# Antibody mutations at a helical site on a VHS domain-containing protein

A loop phenylalanine stands out in an otherwise helical site on the target, a VHS domain-containing protein from Flavobacteriia. It belongs to a hydrophobic patch bordered by histidines and glutamates.

Target sequence: MNIELIKTELAQRVEQLVITRQNSKKATMKVVHKVKSWSDKVAETEDLIHKVYHTLHEVLQQNGIHFKNEIEKEGFVSFMEPTVNDLVIKNMAD

Starting antibody Fv: VH: QVQLQQSGPRLVRPSQTLSLTCAISGDSVSNRFTAWSWIRQSPSRGLEWLGRTARLNRWKNYYAVSVKSRITVNPDTSRNQFTLQLNSVTPEDTALYYCARRDLAGPRSSVFDYWGQGTLVTVSS VL: QSALTQPASVSGSPGQSITISCTGTSSDIGFYDYVSWYQQHPDKAPKVLLYDVSKRPSGVSSRFSGSKSGNTASLTISGLQAEDQADYHCSSLLFNRIFVFGGGTKLTVL

Residues are numbered sequentially along each chain. All structures and effects on binding described here are computed, not measured.

## Light-chain L93Y

Light-chain L93Y, in CDR-L3, is predicted to be helpful. The leucine only grazes target E70 and K73, whereas tyrosine hydrogen-bonds to both and rests against E70. Its longer reach and polar tip probably suit this charged pair. Heavy-chain L104 also meets target E70, and the light-chain F95 backbone bonds to target K73. This variant becomes the current lead.

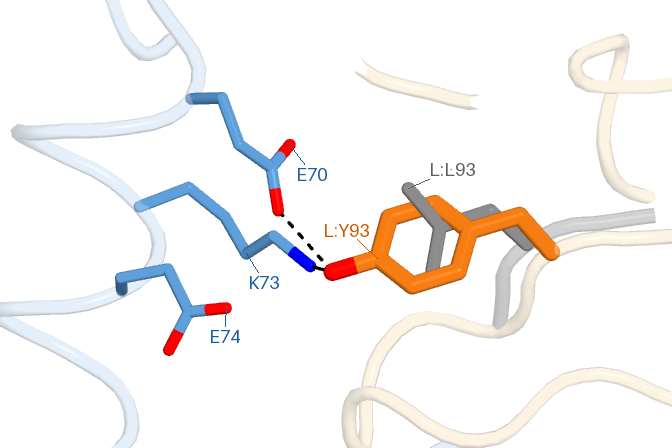
Light-chain L93Y, with the old side chain gray, the new one orange, and target E70, K73 and E74 blue. Each close-up shows one of several predicted models, with close polar atoms joined by dashes; only those that persist from model to model count as bonds in the text.

## Light-chain Y32K

The calculation strongly disfavors light-chain Y32K in CDR-L1. The tyrosine lies against target H57, and the lysine variant cannot be placed reliably. A flexible cation may be a poor substitute for a ring beside histidine.

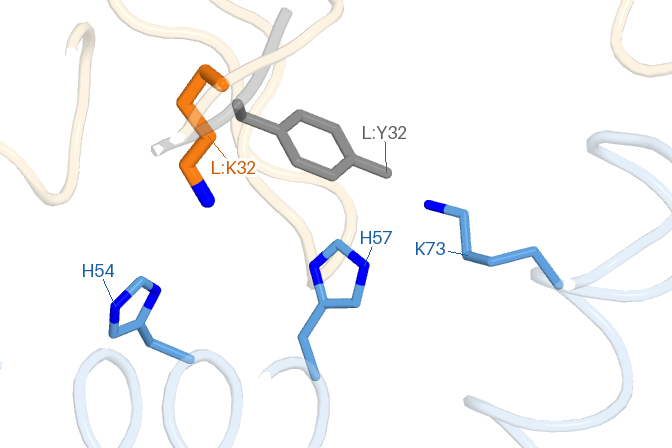
Light-chain Y32K, overlaid on the earlier pose, with target H54, H57 and K73.

## Heavy-chain L104Y

With heavy-chain L104Y in CDR-H3, the modelled interface deteriorates sharply. Leucine sits against target E70, while tyrosine yields no dependable model. The larger ring may not fit there.

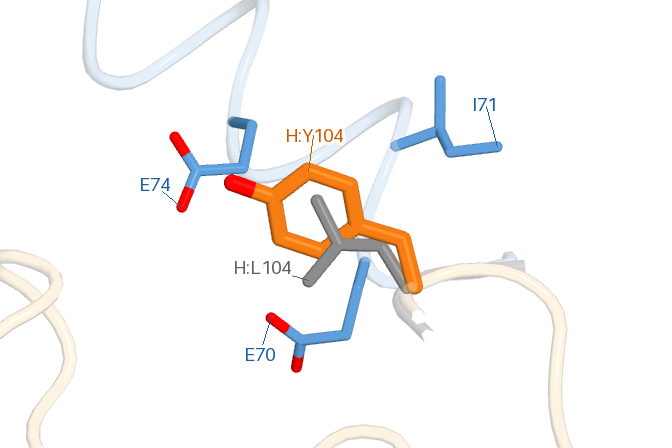
Heavy-chain L104Y beside target E70, I71 and E74.

## Light-chain F95Y

Light-chain F95Y is predicted to be very harmful. This CDR-L3 phenylalanine nestles among target Y53, L56, H57, L60, F67, K73 and V77. The variant's placement is uncertain, but burying a hydroxyl in such largely nonpolar surroundings is plausibly costly.

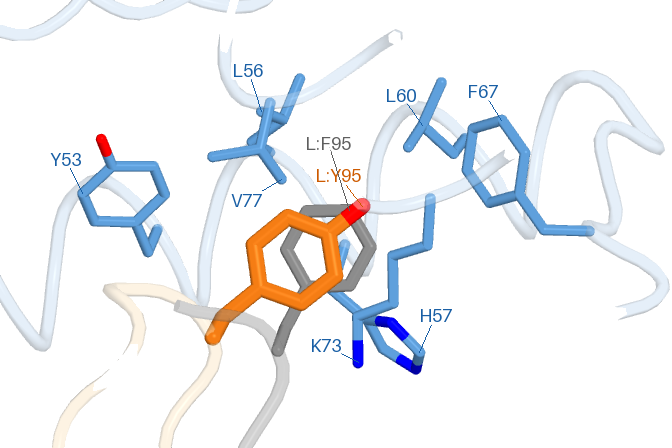
Light-chain F95Y among target Y53, L56, H57, L60, F67, K73 and V77.

## Light-chain N96T

Light-chain N96T, in CDR-L3, is heavily disfavored by the calculation. Asparagine leans on target Y53, and no trustworthy arrangement emerges with threonine. Branching close to the backbone might disturb the loop's shape.

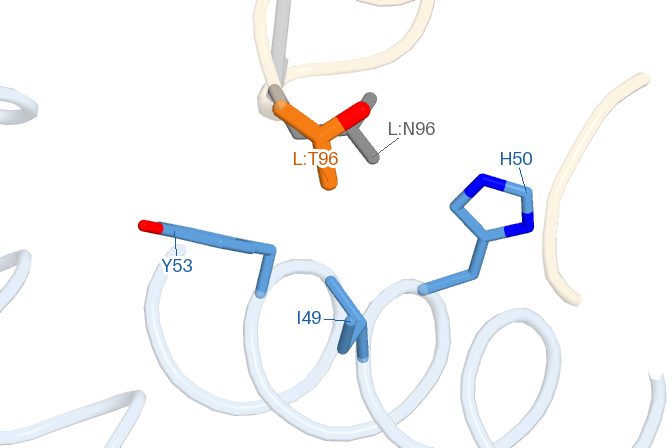
Light-chain N96T near target I49, H50 and Y53.

## Heavy-chain L56N

The modelled interface deteriorates with heavy-chain L56N in CDR-H2. Leucine brushes target E74, whereas asparagine finds no stable partner. Heavy-chain Y62 gains a hydrogen bond to target E81, but the light-chain F95 backbone loses its bond to target K73, so the cost may be indirect.

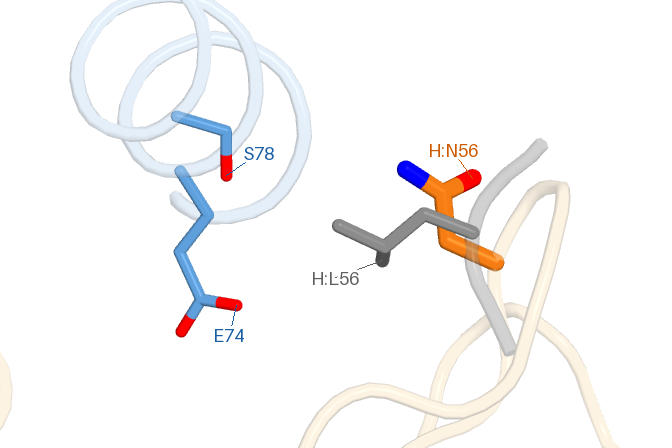
Heavy-chain L56N with target E74 and S78.

## Light-chain F95M

Light-chain F95M is predicted to be severely harmful. Phenylalanine occupies the hydrophobic patch and bonds through its backbone to target K73, while methionine leaves the complex poorly defined. Together with the tyrosine result, this suggests that the patch needs a flat, nonpolar ring.

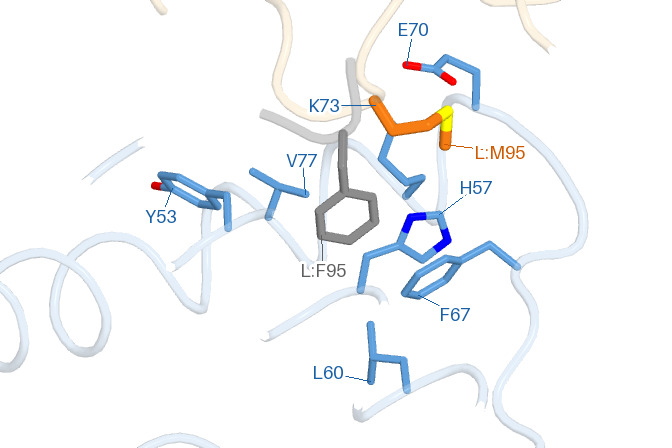
Light-chain F95M, superimposed on the earlier pose, with target Y53, H57, L60, F67, E70, K73 and V77.

## Light-chain F31G

The calculation favors light-chain F31G in CDR-L1. Phenylalanine spreads across target H54, H57, E58 and Q61. Glycine gives up that packing, but its backbone hydrogen-bonds to target H57, and the light-chain S26 backbone bonds to target H54. Removing the ring may let the loop settle closer to the helix. The mutation joins light-chain L93Y in the current lead.

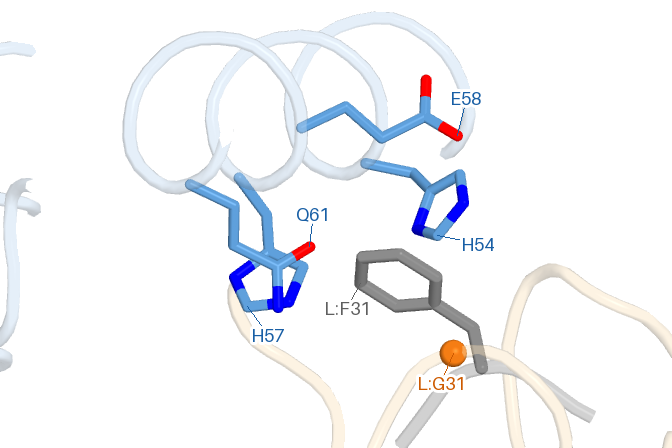
Light-chain F31G alongside target H54, H57, E58 and Q61.

## Heavy-chain R55L

Heavy-chain R55L, in CDR-H2, is predicted to be harmless, with essentially no change. Neither side chain engages the target consistently, which probably explains the indifference. The current lead keeps arginine.

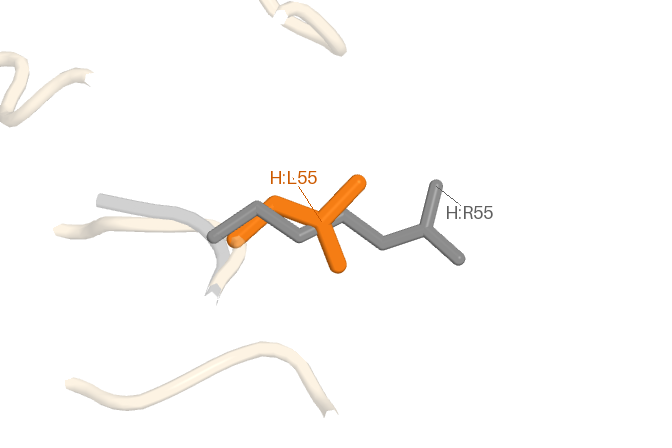
Heavy-chain R55L, with no target residue near enough to draw.

## Heavy-chain A105D

With heavy-chain A105D in CDR-H3, the modelled interface improves. Alanine scarcely reaches target I71, whereas aspartate packs against it. New hydrogen bonds link the heavy-chain S66 backbone to target E46 and light-chain R97 to target S78, and light-chain I98 meets target H50. In exchange, light-chain S27 leaves target H54, and light-chain G31 and Y32 lose hydrogen bonds to target H57 and H54, respectively.

Aspartate is an unlikely partner for isoleucine and forms no salt bridge with the target, so the benefit may come from a wider adjustment of the interface. The current lead takes up this mutation.

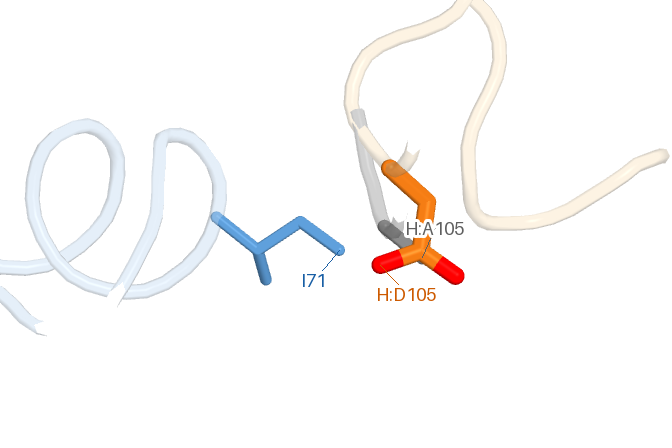
Heavy-chain A105D next to target I71.

## Light-chain S26W

Light-chain S26W, in CDR-L1, is disfavored by the calculation. Serine's backbone bond to target H54 gives way to tryptophan packing against target K51, H54 and E58, with a hydrogen bond to E58. Heavy-chain S66 also loses its backbone bond to target E46. The added local contact may come at the expense of the overall fit.

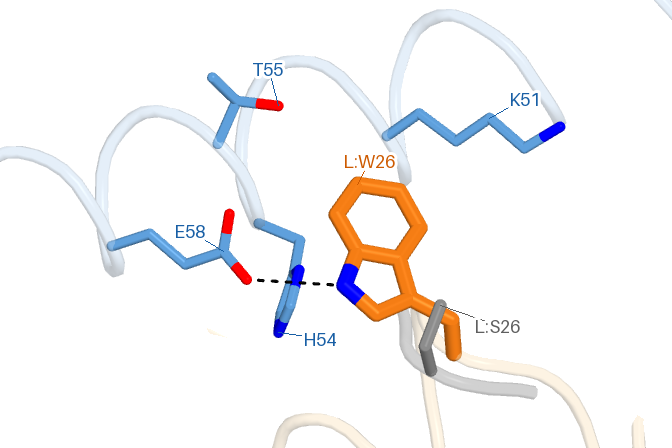
Light-chain S26W with target K51, H54, T55 and E58.

## Heavy-chain F33E

Heavy-chain F33E, in CDR-H1, is predicted to be harmful. Both side chains touch target I71, but a carboxylate probably suits that nonpolar residue less well than a ring does. Heavy-chain S66 and S109 and light-chain R97 lose contacts with target E46, E70 and S78, respectively. Gains elsewhere, including a hydrogen bond from heavy-chain D105 to target N69, apparently do not compensate.

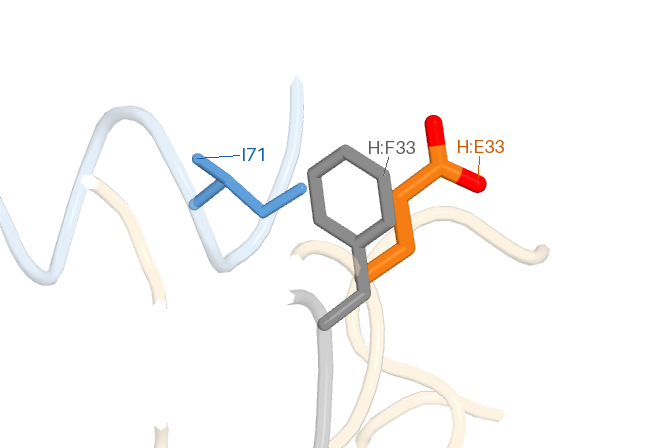
Heavy-chain F33E beside target I71.

## Light-chain Y93Q

Under light-chain Y93Q, the modelled interface deteriorates. Glutamine retains a hydrogen bond to target E70 but lacks tyrosine's packing there and its bond to target K73, although light-chain F95 gains contact with target Y53. Since leucine also falls short, the position seems to reward a ring and a polar tip together.

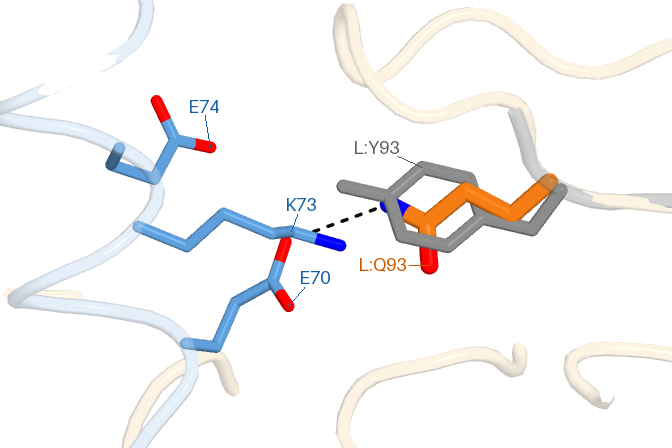
Light-chain Y93Q near target E70, K73 and E74.

## Light-chain I98P

The calculation strongly disfavors light-chain I98P in CDR-L3. Isoleucine rests on target H50, and the proline variant has no reliable docking geometry. Proline restricts the backbone and removes its amide hydrogen, either of which could distort the loop.

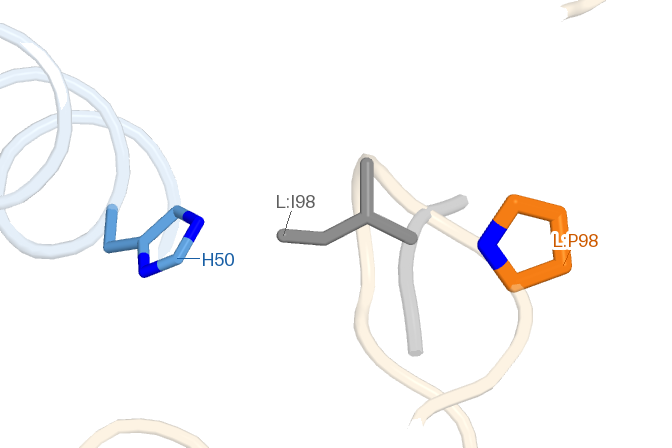
Light-chain I98P next to target H50.

## Light-chain N96M

Light-chain N96M is predicted to be highly harmful. Methionine keeps asparagine's contact with target Y53 and also reaches target V77. Light-chain S27 and Y32 gain contacts with target H54, as does light-chain I98 with target Y53. These additions do not explain the result; asparagine may support a loop conformation that neither methionine nor threonine adopts easily.

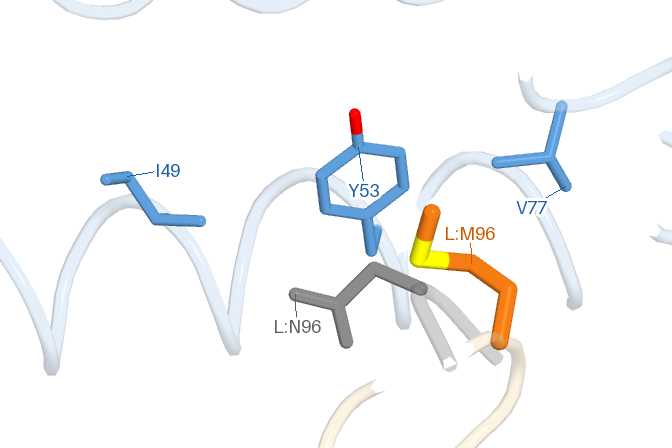
Light-chain N96M with target I49, Y53 and V77.

## Light-chain N96T in a different background

When light-chain N96T is made in the current lead, which now includes light-chain F31G and heavy-chain A105D, the modelled interface again deteriorates greatly. Threonine, like asparagine, touches target Y53. Heavy-chain K60 and K68 gain salt bridges to target E81 and E46, respectively, and heavy-chain Y62 bonds to target E81. However, light-chain L94 and I98 leave target H50, and heavy-chain S66 loses its bond to target E46. This pattern is consistent with asparagine helping to position CDR-L3.

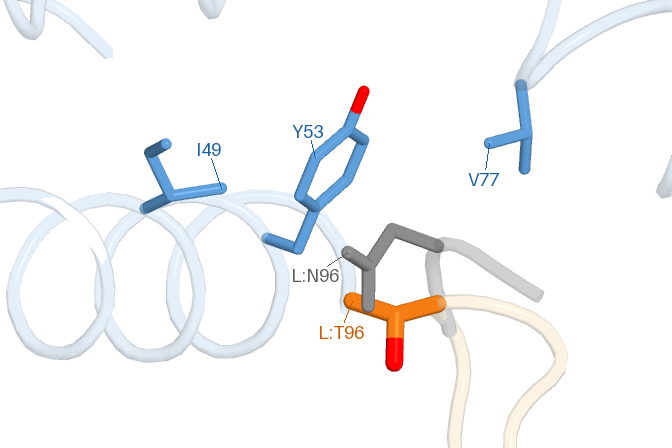
Light-chain N96T beside target I49, Y53 and V77.

## The resulting design

The best design combines light-chain F31G/L93Y with heavy-chain A105D. The calculation strongly favors it over the starting antibody, although confidence in its predicted interface is moderate.

Final sequence: VH: QVQLQQSGPRLVRPSQTLSLTCAISGDSVSNRFTAWSWIRQSPSRGLEWLGRTARLNRWKNYYAVSVKSRITVNPDTSRNQFTLQLNSVTPEDTALYYCARRDLDGPRSSVFDYWGQGTLVTVSS VL: QSALTQPASVSGSPGQSITISCTGTSSDIGGYDYVSWYQQHPDKAPKVLLYDVSKRPSGVSSRFSGSKSGNTASLTISGLQAEDQADYHCSSYLFNRIFVFGGGTKLTVL

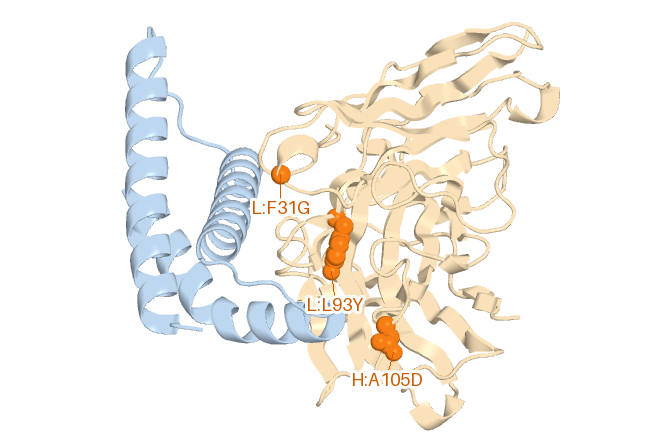
The whole final complex, with the target pale blue, the antibody pale orange and side chains that differ from the start as orange spheres.

## What the target asks of a binder

The predictions favor an interface built around CDR-L3. Light-chain F95 supplies a nonpolar ring for the patch around target L56, L60, F67 and V77. Light-chain Y93 offers a hydroxyl-bearing ring to target E70 and K73, and light-chain N96 is preferred over threonine or methionine beside target Y53.

Around this core, the calculation prefers aromatic light-chain Y32 at target H57, glycine at light-chain position 31, leucine at heavy-chain position 104, and heavy-chain F33 and D105 against target I71. Salt bridges from heavy-chain R52 and R102 to target E74, and from light-chain R97 to target E81, appear in both the starting and final models, though no variant tests them.

The predictions argue against putting charge in place of light-chain Y32 or heavy-chain F33, enlarging heavy-chain L104 or light-chain S26 to aromatics, making heavy-chain L56 polar, or replacing light-chain I98 with proline. Extra contacts alone do not ensure better predicted binding, and preserving the fit of CDR-L3 appears to matter more.